# Antibody Fv design against the bacterial molybdopterin synthase sulfur carrier subunit

Target sequence: MNRTKILFFATLRHQAGVRSTEMDLPEGTTVHQLKQLLIERFPGLDWQVMDHCLASVNQEYCDDETPIPTGAEVAFFPPVSGGSPTIL

Starting heavy (HC) and light (LC) chains, each numbered sequentially: VH: QVQLVQSGAEVRKPGASVKVSCKASGDISGFYALSWVRQAPGQGLEWMGGIMLGADFTNYAQAFQGRVTITANESTSTAYMELSSLRSEDTAIYYCARFNLQILASDYWGAGTLVTVSS VL: DIQMTQSPSTLSASIGDRVTITCRASEGVSDSLAWYQQKPGKAPKLLIYKASTLESGAPSRFSGSGSGTDFTLTISSLQPDDFATYYCQQGKSINETFGGGTKLEIK

Here is the predicted structure of the unmutated complex.
């Protein structure tokens, strides 16, 4: 089991109801699989939003196929206005 | 086409603060962060921090943690970088740049704002 | 923060020369490496992104290669417009970092 810290930003905080959480993940869990687990655990999260989120693992940008290393911090940044930030 | 228009040159005394603005215009849609990068005279480029306003996320270089604050006003498409407790070493040109999150590079740059810190 | 080491810091070359500039990351950045050209009094200009993709409008004599930790910018036949300072930048980490720069001077 891999104790992982998960951070939510912007509207994801509202949807999840927390700014952060911790989960014990099976070894080899990918970012994609974590997104699926989070939808199950947090009923307010929307798969359409989560599927299009930008993710980082230990402050490095990553794709959905990225395996989550032991003790990692995973952050999720939601798409805004159709899946992209539209600010400066 | 994206244009980043920065505020004018500033002169400050040591210990003061300065706030530089960067207004974006043109085709400003897309998935990006706004980065602040400075360059002291005769020196290289130094990333200070960036903001993903739609994601409510700001991050700072370790060297500037505690002295720099990056904010934005979405209604005016303007971002701000404030640097406090100024020293003479902070004399530099301060750039804003659009960091394109699809290519992971800064594809548009402002013209820079000269900040001079002198007694 | 990921440290980016550029070499050489200064390079003297003649028009027509083939020039190489290197950039080394302190940890792997995959292909998330950009090159910028900066002329005196001007903002930097994106030249190459994703290690080897030439930005639109950049001259074809510029090429980039590498992945992981070791990267190279090559100018195949140096032209007068190419005398400038060149910077690499890793974009893999949210804390973007630049190399120290390579000033390319006329010999």
């Amino acid at each position: 089991m891999n104790r992982t810290k998960i951070l939510f930003f912007a509207t994801l905080r509202h949807q999840a109801g927390v700014r952060s959480t911790e989960m014990d993940l099976p070894e080899g869990t990918t970012v994609h699989q974590l997104k699926q687990l989070l939808i199950e655990r947090f009923p307010g999260l929307d798969w359409q939003v989560m599927d299009h989120c930008l993710a980082s693992v230990n402050q490095e940008y990553c794709d959905d196929e990225t395996p989550i290393p032991t003790g990692a911090e995973v952050a999720f940044f939601p798409p805004v206005s159709g899946g992209s930030p539209t600010i400066l | 086409q994206v244009q980043l228009v920065q505020s004018g040159a500033e002169v400050r005394k040591p210990g003061a603060s300065v706030k530089v603005s960067c207004k974006a215009s043109g085709d400003i849609s897309g998935f990006y962060a706004l980065s602040w990068v400075r360059q002291a005279p005769g020196q290289g480029l130094e990333w200070m921090g960036g903001i993903m306003l739609g994601a409510d996320f700001t991050n700072y270089a370790q060297a500037f943690q505690g002295r720099v604050t990056i904010t934005a006003n979405e209604s005016t498409s303007t971002a701000y970088m404030e640097l406090s407790s100024l020293r003479s070493e902070d004399t530099a040109i301060y750039y804003c740049a659009r960091f394109n999150l699809q290519i992971l590079a800064s594809d548009y740059w402002g013209a820079g704002t000269l900040v001079t810190v002198s007694s | 923060d990921i440290q980016m080491t550029q070499s050489p810091s200064t390079l003297s070359a003649s028009i027509g020369d083939r020039v190489t500039i290197t950039c080394r990351a302190s940890e792997g950045v995959s292909d998330s490496l950009a090159w910028y050209q900066q002329k005196p009094g001007k903002a930097p200009k994106l030249l190459i992104y994703k290690a080897s993709t030439l930005e639109s409008g950049a001259p074809s004599r510029f090429s980039g290669s590498g992945s992981g930790t070791d990267f190279t910018l090559t100018i195949s036949s140096l032209q007068p417009d190419d005398f400038a300072t060149y910077y690499c930048q890793q974009g893999k980490s949210i804390n973007e970092t630049f190399g120290g720069g390579t000033k390319l001077e006329i010999k």

All structures and binding effects are computed predictions, not experimental measurements.

## Trial 1

HC Phe57Leu/Leu101Arg replaces a CDR-H2 ring lying against target Phe9 and Phe77, and a CDR-H3 leucine against target Leu54 and Tyr61. What the pair does, basically, is sharply reduce predicted binding. No reliable pose emerges, perhaps because a charge enters a hydrophobic patch as aromatic packing is removed.

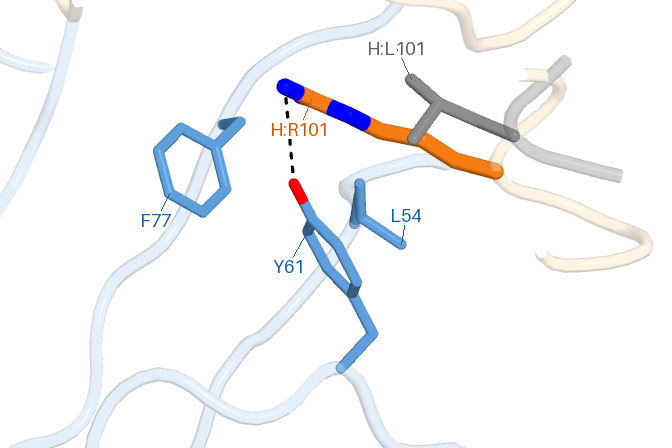
HC Leu101Arg (old side chain gray, new orange) beside target Leu54, Tyr61 and Phe77 (blue). Each close-up shows one of several predicted models, with close polar atoms joined by dashes; the description keeps to bonds found in a majority of the models.

## Trial 2

HC Phe31Ile/Met52Phe changes a CDR-H1 residue without stable contacts and a CDR-H2 methionine touching target Tyr61 and Phe77. By the model's reckoning, this variant is a weaker binder than the parent sequence. HC Phe52 keeps both partners, HC Ile31 finds none, and a shifted pose brings HC Tyr32 against target Val80. These contacts do not explain the loss.

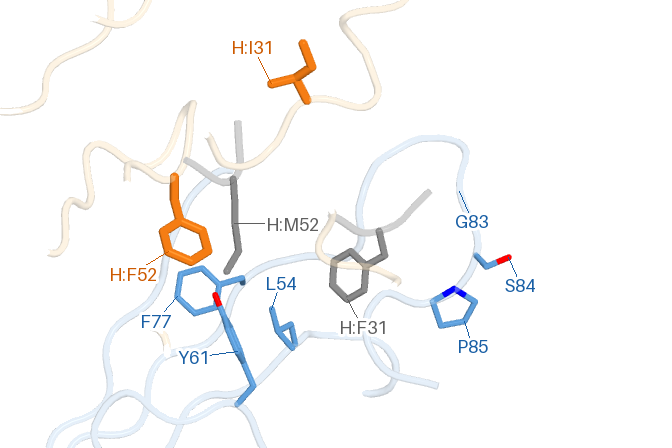
HC Phe31Ile/Met52Phe with target Leu54, Tyr61 and Phe77.

## Trial 3

HC Gly30Ile/Phe31Tyr/Asp56Thr/Leu104Thr alters two unengaged CDR-H1 residues, an aspartate salt-bridged to target Arg13, and a leucine against target Tyr61. Relative to the parent sequence, it is predicted to bind far worse. Its placement is uncertain; losing both a charge pair and hydrophobic contact may be responsible.

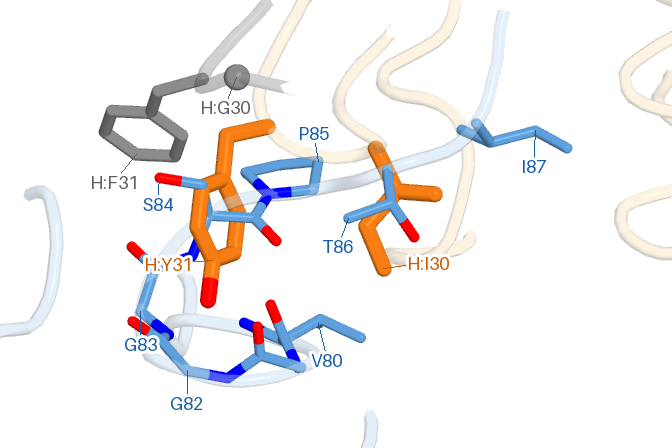
HC Gly30Ile/Phe31Tyr, overlaid on the parent pose, with target Val80 through Ile87.

## Trial 4

HC Phe31Gly/Gly54Ala removes the unengaged ring and adds a methyl where CDR-H2 grazes target Ala10. In effect, it boosts predicted binding, and becomes the parent sequence. The pose shifts, with HC Gly31 brushing target Val80 and Ser81, and HC Ala54 brushing target Ala10 and Pro78. Such faint contacts explain little, though shedding bulk may let the loops settle.

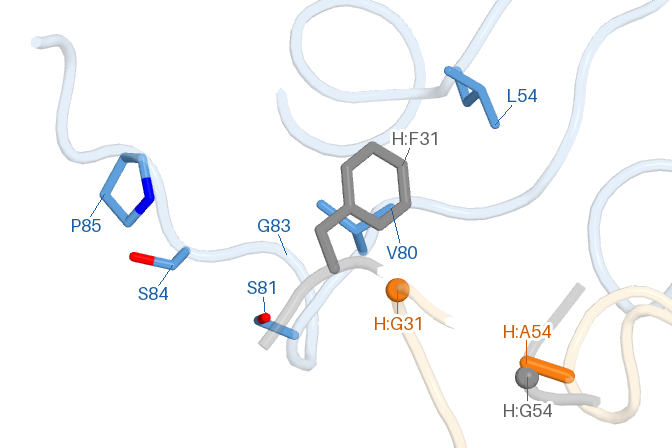
HC Phe31Gly/Gly54Ala with target Leu54, Val80 and Ser81.

## Trial 5

HC Met52Ser/Leu101Tyr accompanies LC Glu27Arg/Lys92Thr. The old HC pair covers target Leu54, Tyr61 and Phe77. Both LC residues sit by target Glu60, and the lysine hydrogen-bonds to the backbone of target Tyr61. The model rates this variant a much weaker binder than the parent sequence and cannot place it reliably. Disrupted packing may outweigh any relief of repulsion between the glutamates.

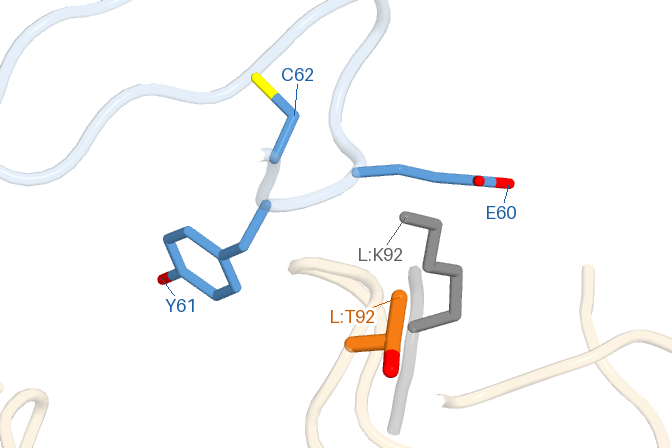
LC Lys92Thr with target Glu60, Tyr61 and Cys62.

## Trial 6

HC Gly31Met/Ile103Glu replaces the glycine skimming target Val80 and Ser81, and a CDR-H3 isoleucine without lasting contacts. Relative to the parent sequence, it is expected to bind worse. HC Met31 reaches target Leu54 and Pro79 in an altered pose, while HC Glu103 has no partner. Either the restored bulk or the unpaired charge could be the cost.

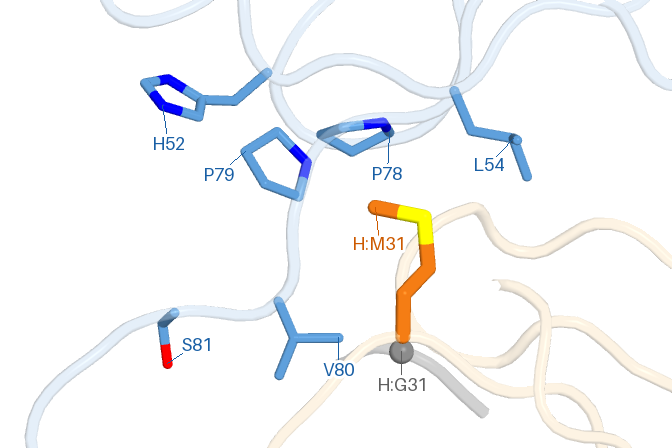
HC Gly31Met with target Leu54, Pro79, Val80 and Ser81.

## Trial 7

HC Phe99Asp/Leu101Ile and LC Ile94Arg/Asn95Thr change both CDR3 loops. HC Leu101 rests on target Leu54 and Tyr61, and LC Ile94 on target Gln59 and Tyr61, with a backbone hydrogen bond to that glutamine; the other two make only glancing contact. What the mutations do is cut predicted binding severely. No dependable pose results, possibly because burying new charges near target Tyr61 is costly.

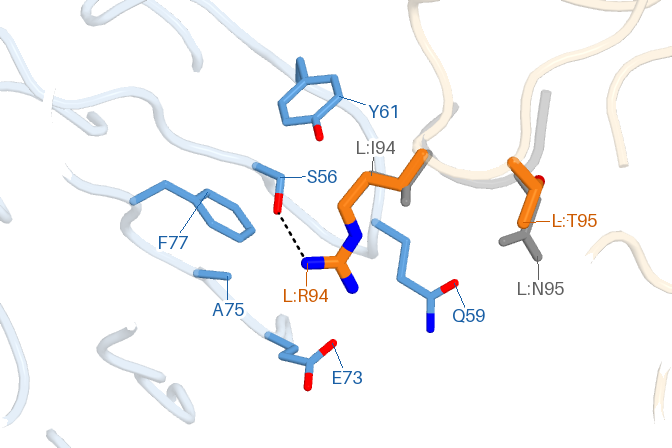
LC Ile94Arg/Asn95Thr with target Gln59, Tyr61 and Phe77.

## Trial 8

HC Gly30Asp/Met52Phe/Ala54Asp joins LC Ile94Phe. The glycine and alanine only graze the target, the methionine meets target Tyr61 and Phe77, and the isoleucine meets target Gln59 and Tyr61. By the model's reckoning, this is a stronger binder, and it becomes the parent sequence.

In a shifted pose, LC Phe94 keeps the backbone bond and spans target Ser56, Gln59, Tyr61 and Phe77, while HC Phe52 lies against target Phe9 and Phe77. HC Asp30 hydrogen-bonds to target Thr11, and HC Asp54 salt-bridges to target Arg13. Target Phe77 also trades HC Ala55 and Phe57 for HC Leu101. Broader aromatic packing and charge pairing plausibly help, but no mutation is isolated, and trial 2 suggests HC Phe52 depends on context.

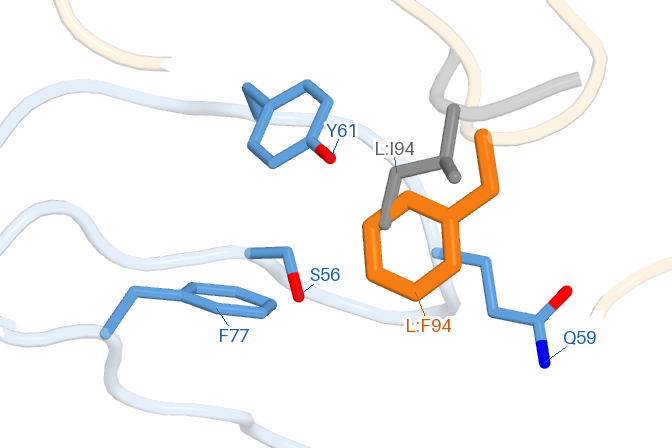
LC Ile94Phe with target Ser56, Gln59, Tyr61 and Phe77.

## Trial 9

HC Asp30Gly/Asp56Gly removes one carboxylate contacting target Thr11 and Pro78 and another paired with target Arg13. Relative to the parent sequence, it probably binds worse, the model suggests. HC Gly30 merely brushes target Ala10 and Val80, and HC Gly56 holds nothing, so lost polar bonds are a likely cause.

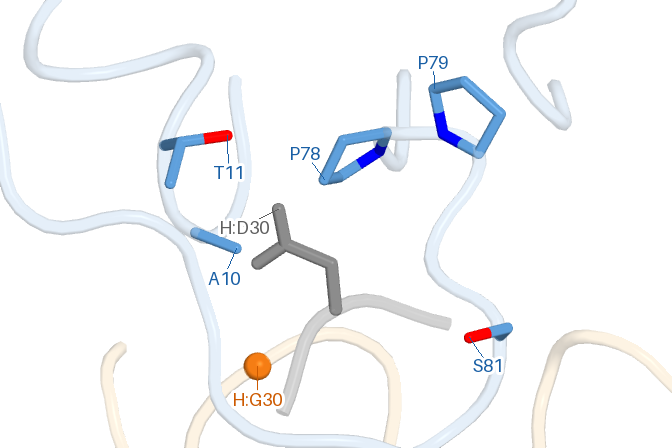
HC Asp30Gly with target Ala10, Thr11 and Pro78.

## Trial 10

HC Phe57Tyr/Asn59Tyr changes a ring against target Leu7 and Phe9 and an asparagine just reaching target Gln59. Basically, the pair improves predicted binding, giving the next parent sequence. HC Tyr57 keeps its packing and adds hydrogen bonds to target Gln59 and Glu73, although HC Asp30 loses its contacts. Since HC Tyr59 remains peripheral, those bonds are the likelier explanation.

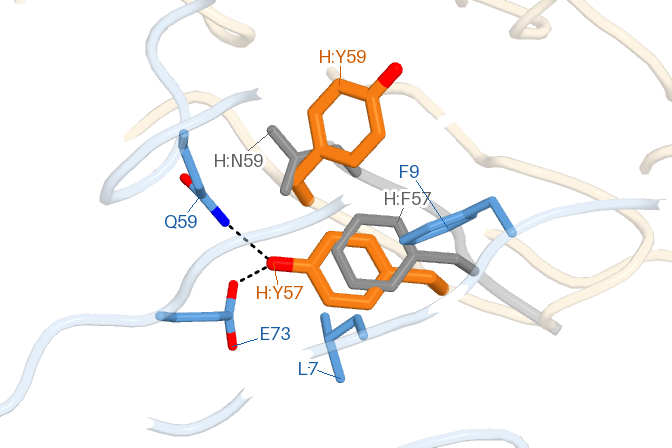
HC Phe57Tyr/Asn59Tyr with target Leu7, Phe9, Gln59 and Glu73.

## Trial 11

HC Phe52Tyr/Tyr59Met alters the ring against target Phe9 and Phe77 and the tyrosine near target Gln59. The model judges it a weaker binder than the parent sequence. HC Tyr52 retains its packing and hydrogen-bonds to target Tyr61, while HC Met59 settles against target Gln59. Added contacts leave the decline unexplained, though desolvating a hydroxyl may be costly.

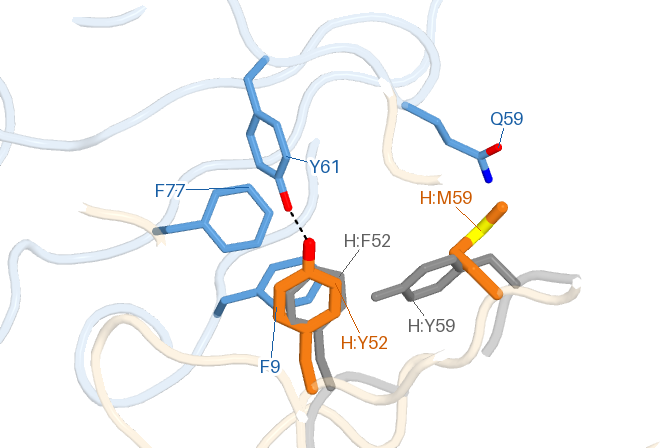
HC Phe52Tyr/Tyr59Met with target Phe9, Gln59, Tyr61 and Phe77.

## Trial 12

HC Phe52Thr and LC Phe94Thr replace two rings that together cover target Phe9, Tyr61 and Phe77. Relative to the parent sequence, the variant is expected to bind much worse. The model finds no convincing arrangement; threonines are probably too small and polar for this aromatic surface.

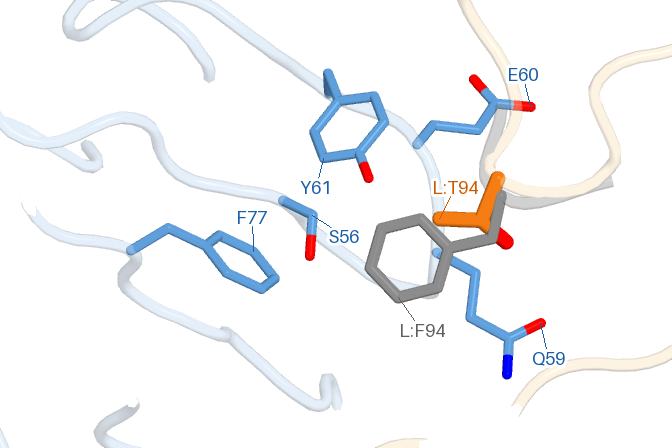
LC Phe94Thr with target Gln59, Tyr61 and Phe77.

## Trial 13

HC Ile28Leu/Phe52Met/Tyr57Phe with LC Phe94Val changes an unengaged isoleucine, those same two rings, and the tyrosine bonded to target Gln59 and Glu73. What this does is greatly reduce predicted binding. HC Met52 loses target Phe9, HC Phe57 lacks the hydrogen bonds, and LC Val94 misses target Ser56 and Phe77. A new salt bridge from HC Asp56 to target Arg19 apparently cannot compensate.

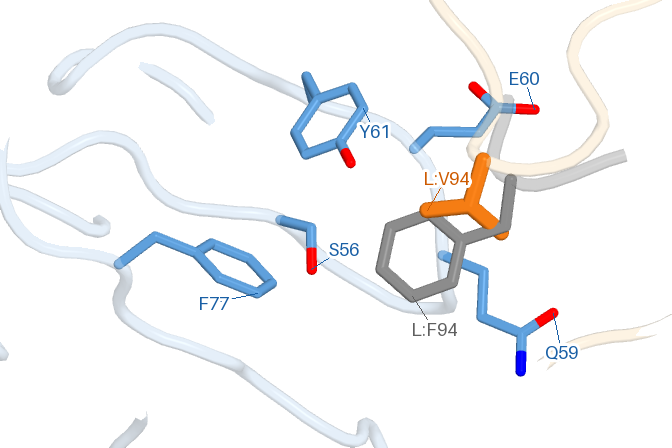
LC Phe94Val with target Ser56, Tyr61 and Phe77.

## Trial 14

HC Phe52Tyr/Tyr57Ile changes two CDR-H2 rings covering target Leu7, Phe9 and Phe77. By the model's estimate, it is a weaker binder than the parent sequence. HC Tyr52 again bonds to target Tyr61 and HC Asp30 regains its contacts, but HC Ile57 touches only target Phe9. Its reduced packing and missing hydrogen bonds may outweigh those gains.

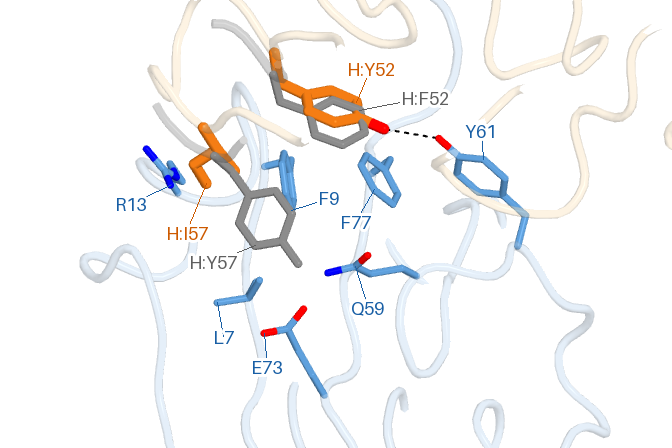
HC Phe52Tyr/Tyr57Ile with target Leu7, Phe9, Tyr61 and Glu73.

## Trial 15

HC Tyr57Phe and LC Phe94Ile remove the hydroxyl bonded to target Gln59 and Glu73 and the ring reaching target Ser56 and Phe77. Relative to the parent sequence, this double reversion is predicted to bind far worse. All four contacts disappear, although LC Ile94 keeps its backbone bond. The hydroxyl, the ring or both seem important.

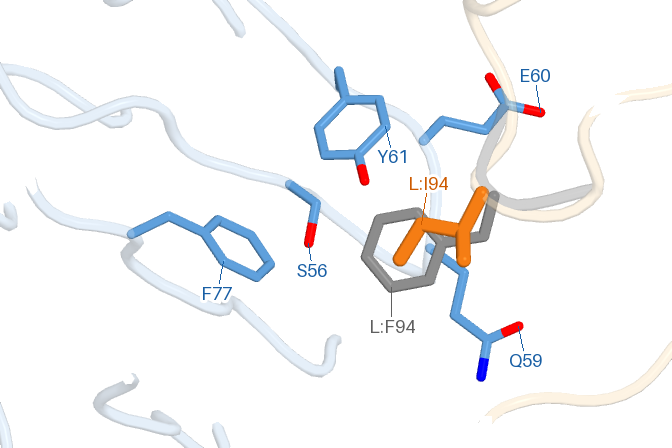
LC Phe94Ile with target Ser56, Gln59 and Phe77.

## Trial 16

HC Phe52Leu and LC Phe94Asn exchange the two rings sharing target Phe77 for an aliphatic side chain and an amide. The basic effect is a steep drop in predicted binding. No trustworthy pose remains, plausibly because the smaller residues leave the aromatic patch poorly covered.

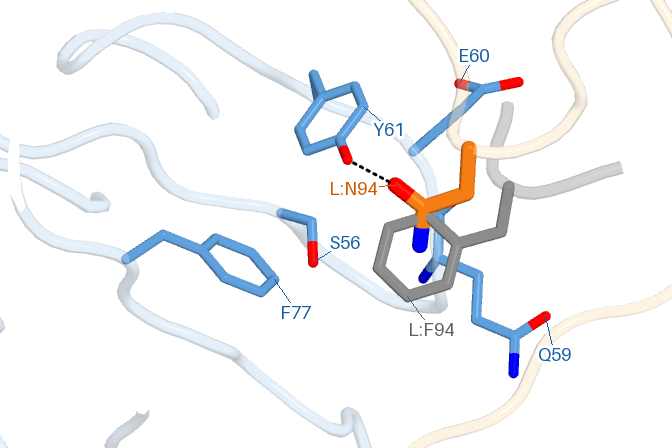
LC Phe94Asn with target Gln59, Tyr61 and Phe77.

## What the predictions favor

The best design comes from trial 10 and is predicted to bind far better than the start. It carries HC Gly30Asp/Phe31Gly/Met52Phe/Gly54Asp/Phe57Tyr/Asn59Tyr and LC Ile94Phe.

Final sequence: VH: QVQLVQSGAEVRKPGASVKVSCKASGDISDGYALSWVRQAPGQGLEWMGGIFLDADYTYYAQAFQGRVTITANESTSTAYMELSSLRSEDTAIYYCARFNLQILASDYWGAGTLVTVSS VL: DIQMTQSPSTLSASIGDRVTITCRASEGVSDSLAWYQQKPGKAPKLLIYKASTLESGAPSRFSGSGSGTDFTLTISSLQPDDFATYYCQQGKSFNETFGGGTKLEIK

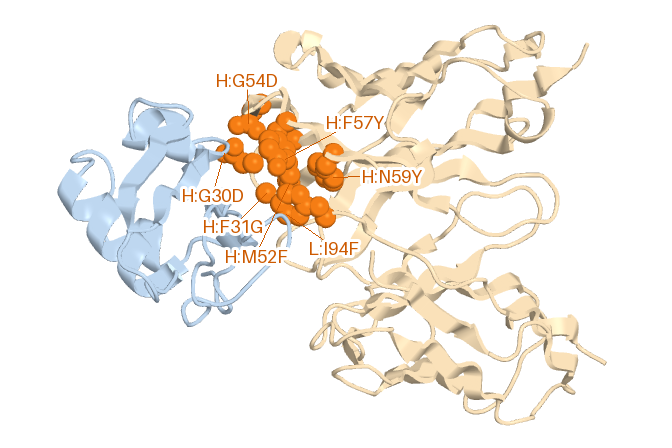
The final complex, with the target pale blue, the binder pale orange and mutated side chains as orange spheres.

The predictions favor hydrophobic cover over target Phe9, Leu54, Tyr61 and Phe77: phenylalanines at HC 52 and LC 94, supported by leucines at HC 101 and 104. Tyrosine suits HC 57, where it both packs and hydrogen-bonds to target Gln59 and Glu73. Around this core, they favor aspartates at HC 54 and 56 near target Arg13, glycine at HC 31, and backbone bonds from LC 92 and 94 to target Tyr61 and Gln59.

They disfavor shrinking the core rings, placing charges on the hydrophobic patch, and adding a hydroxyl at HC 52. Every trial combines mutations, so these preferences for individual positions remain inferences.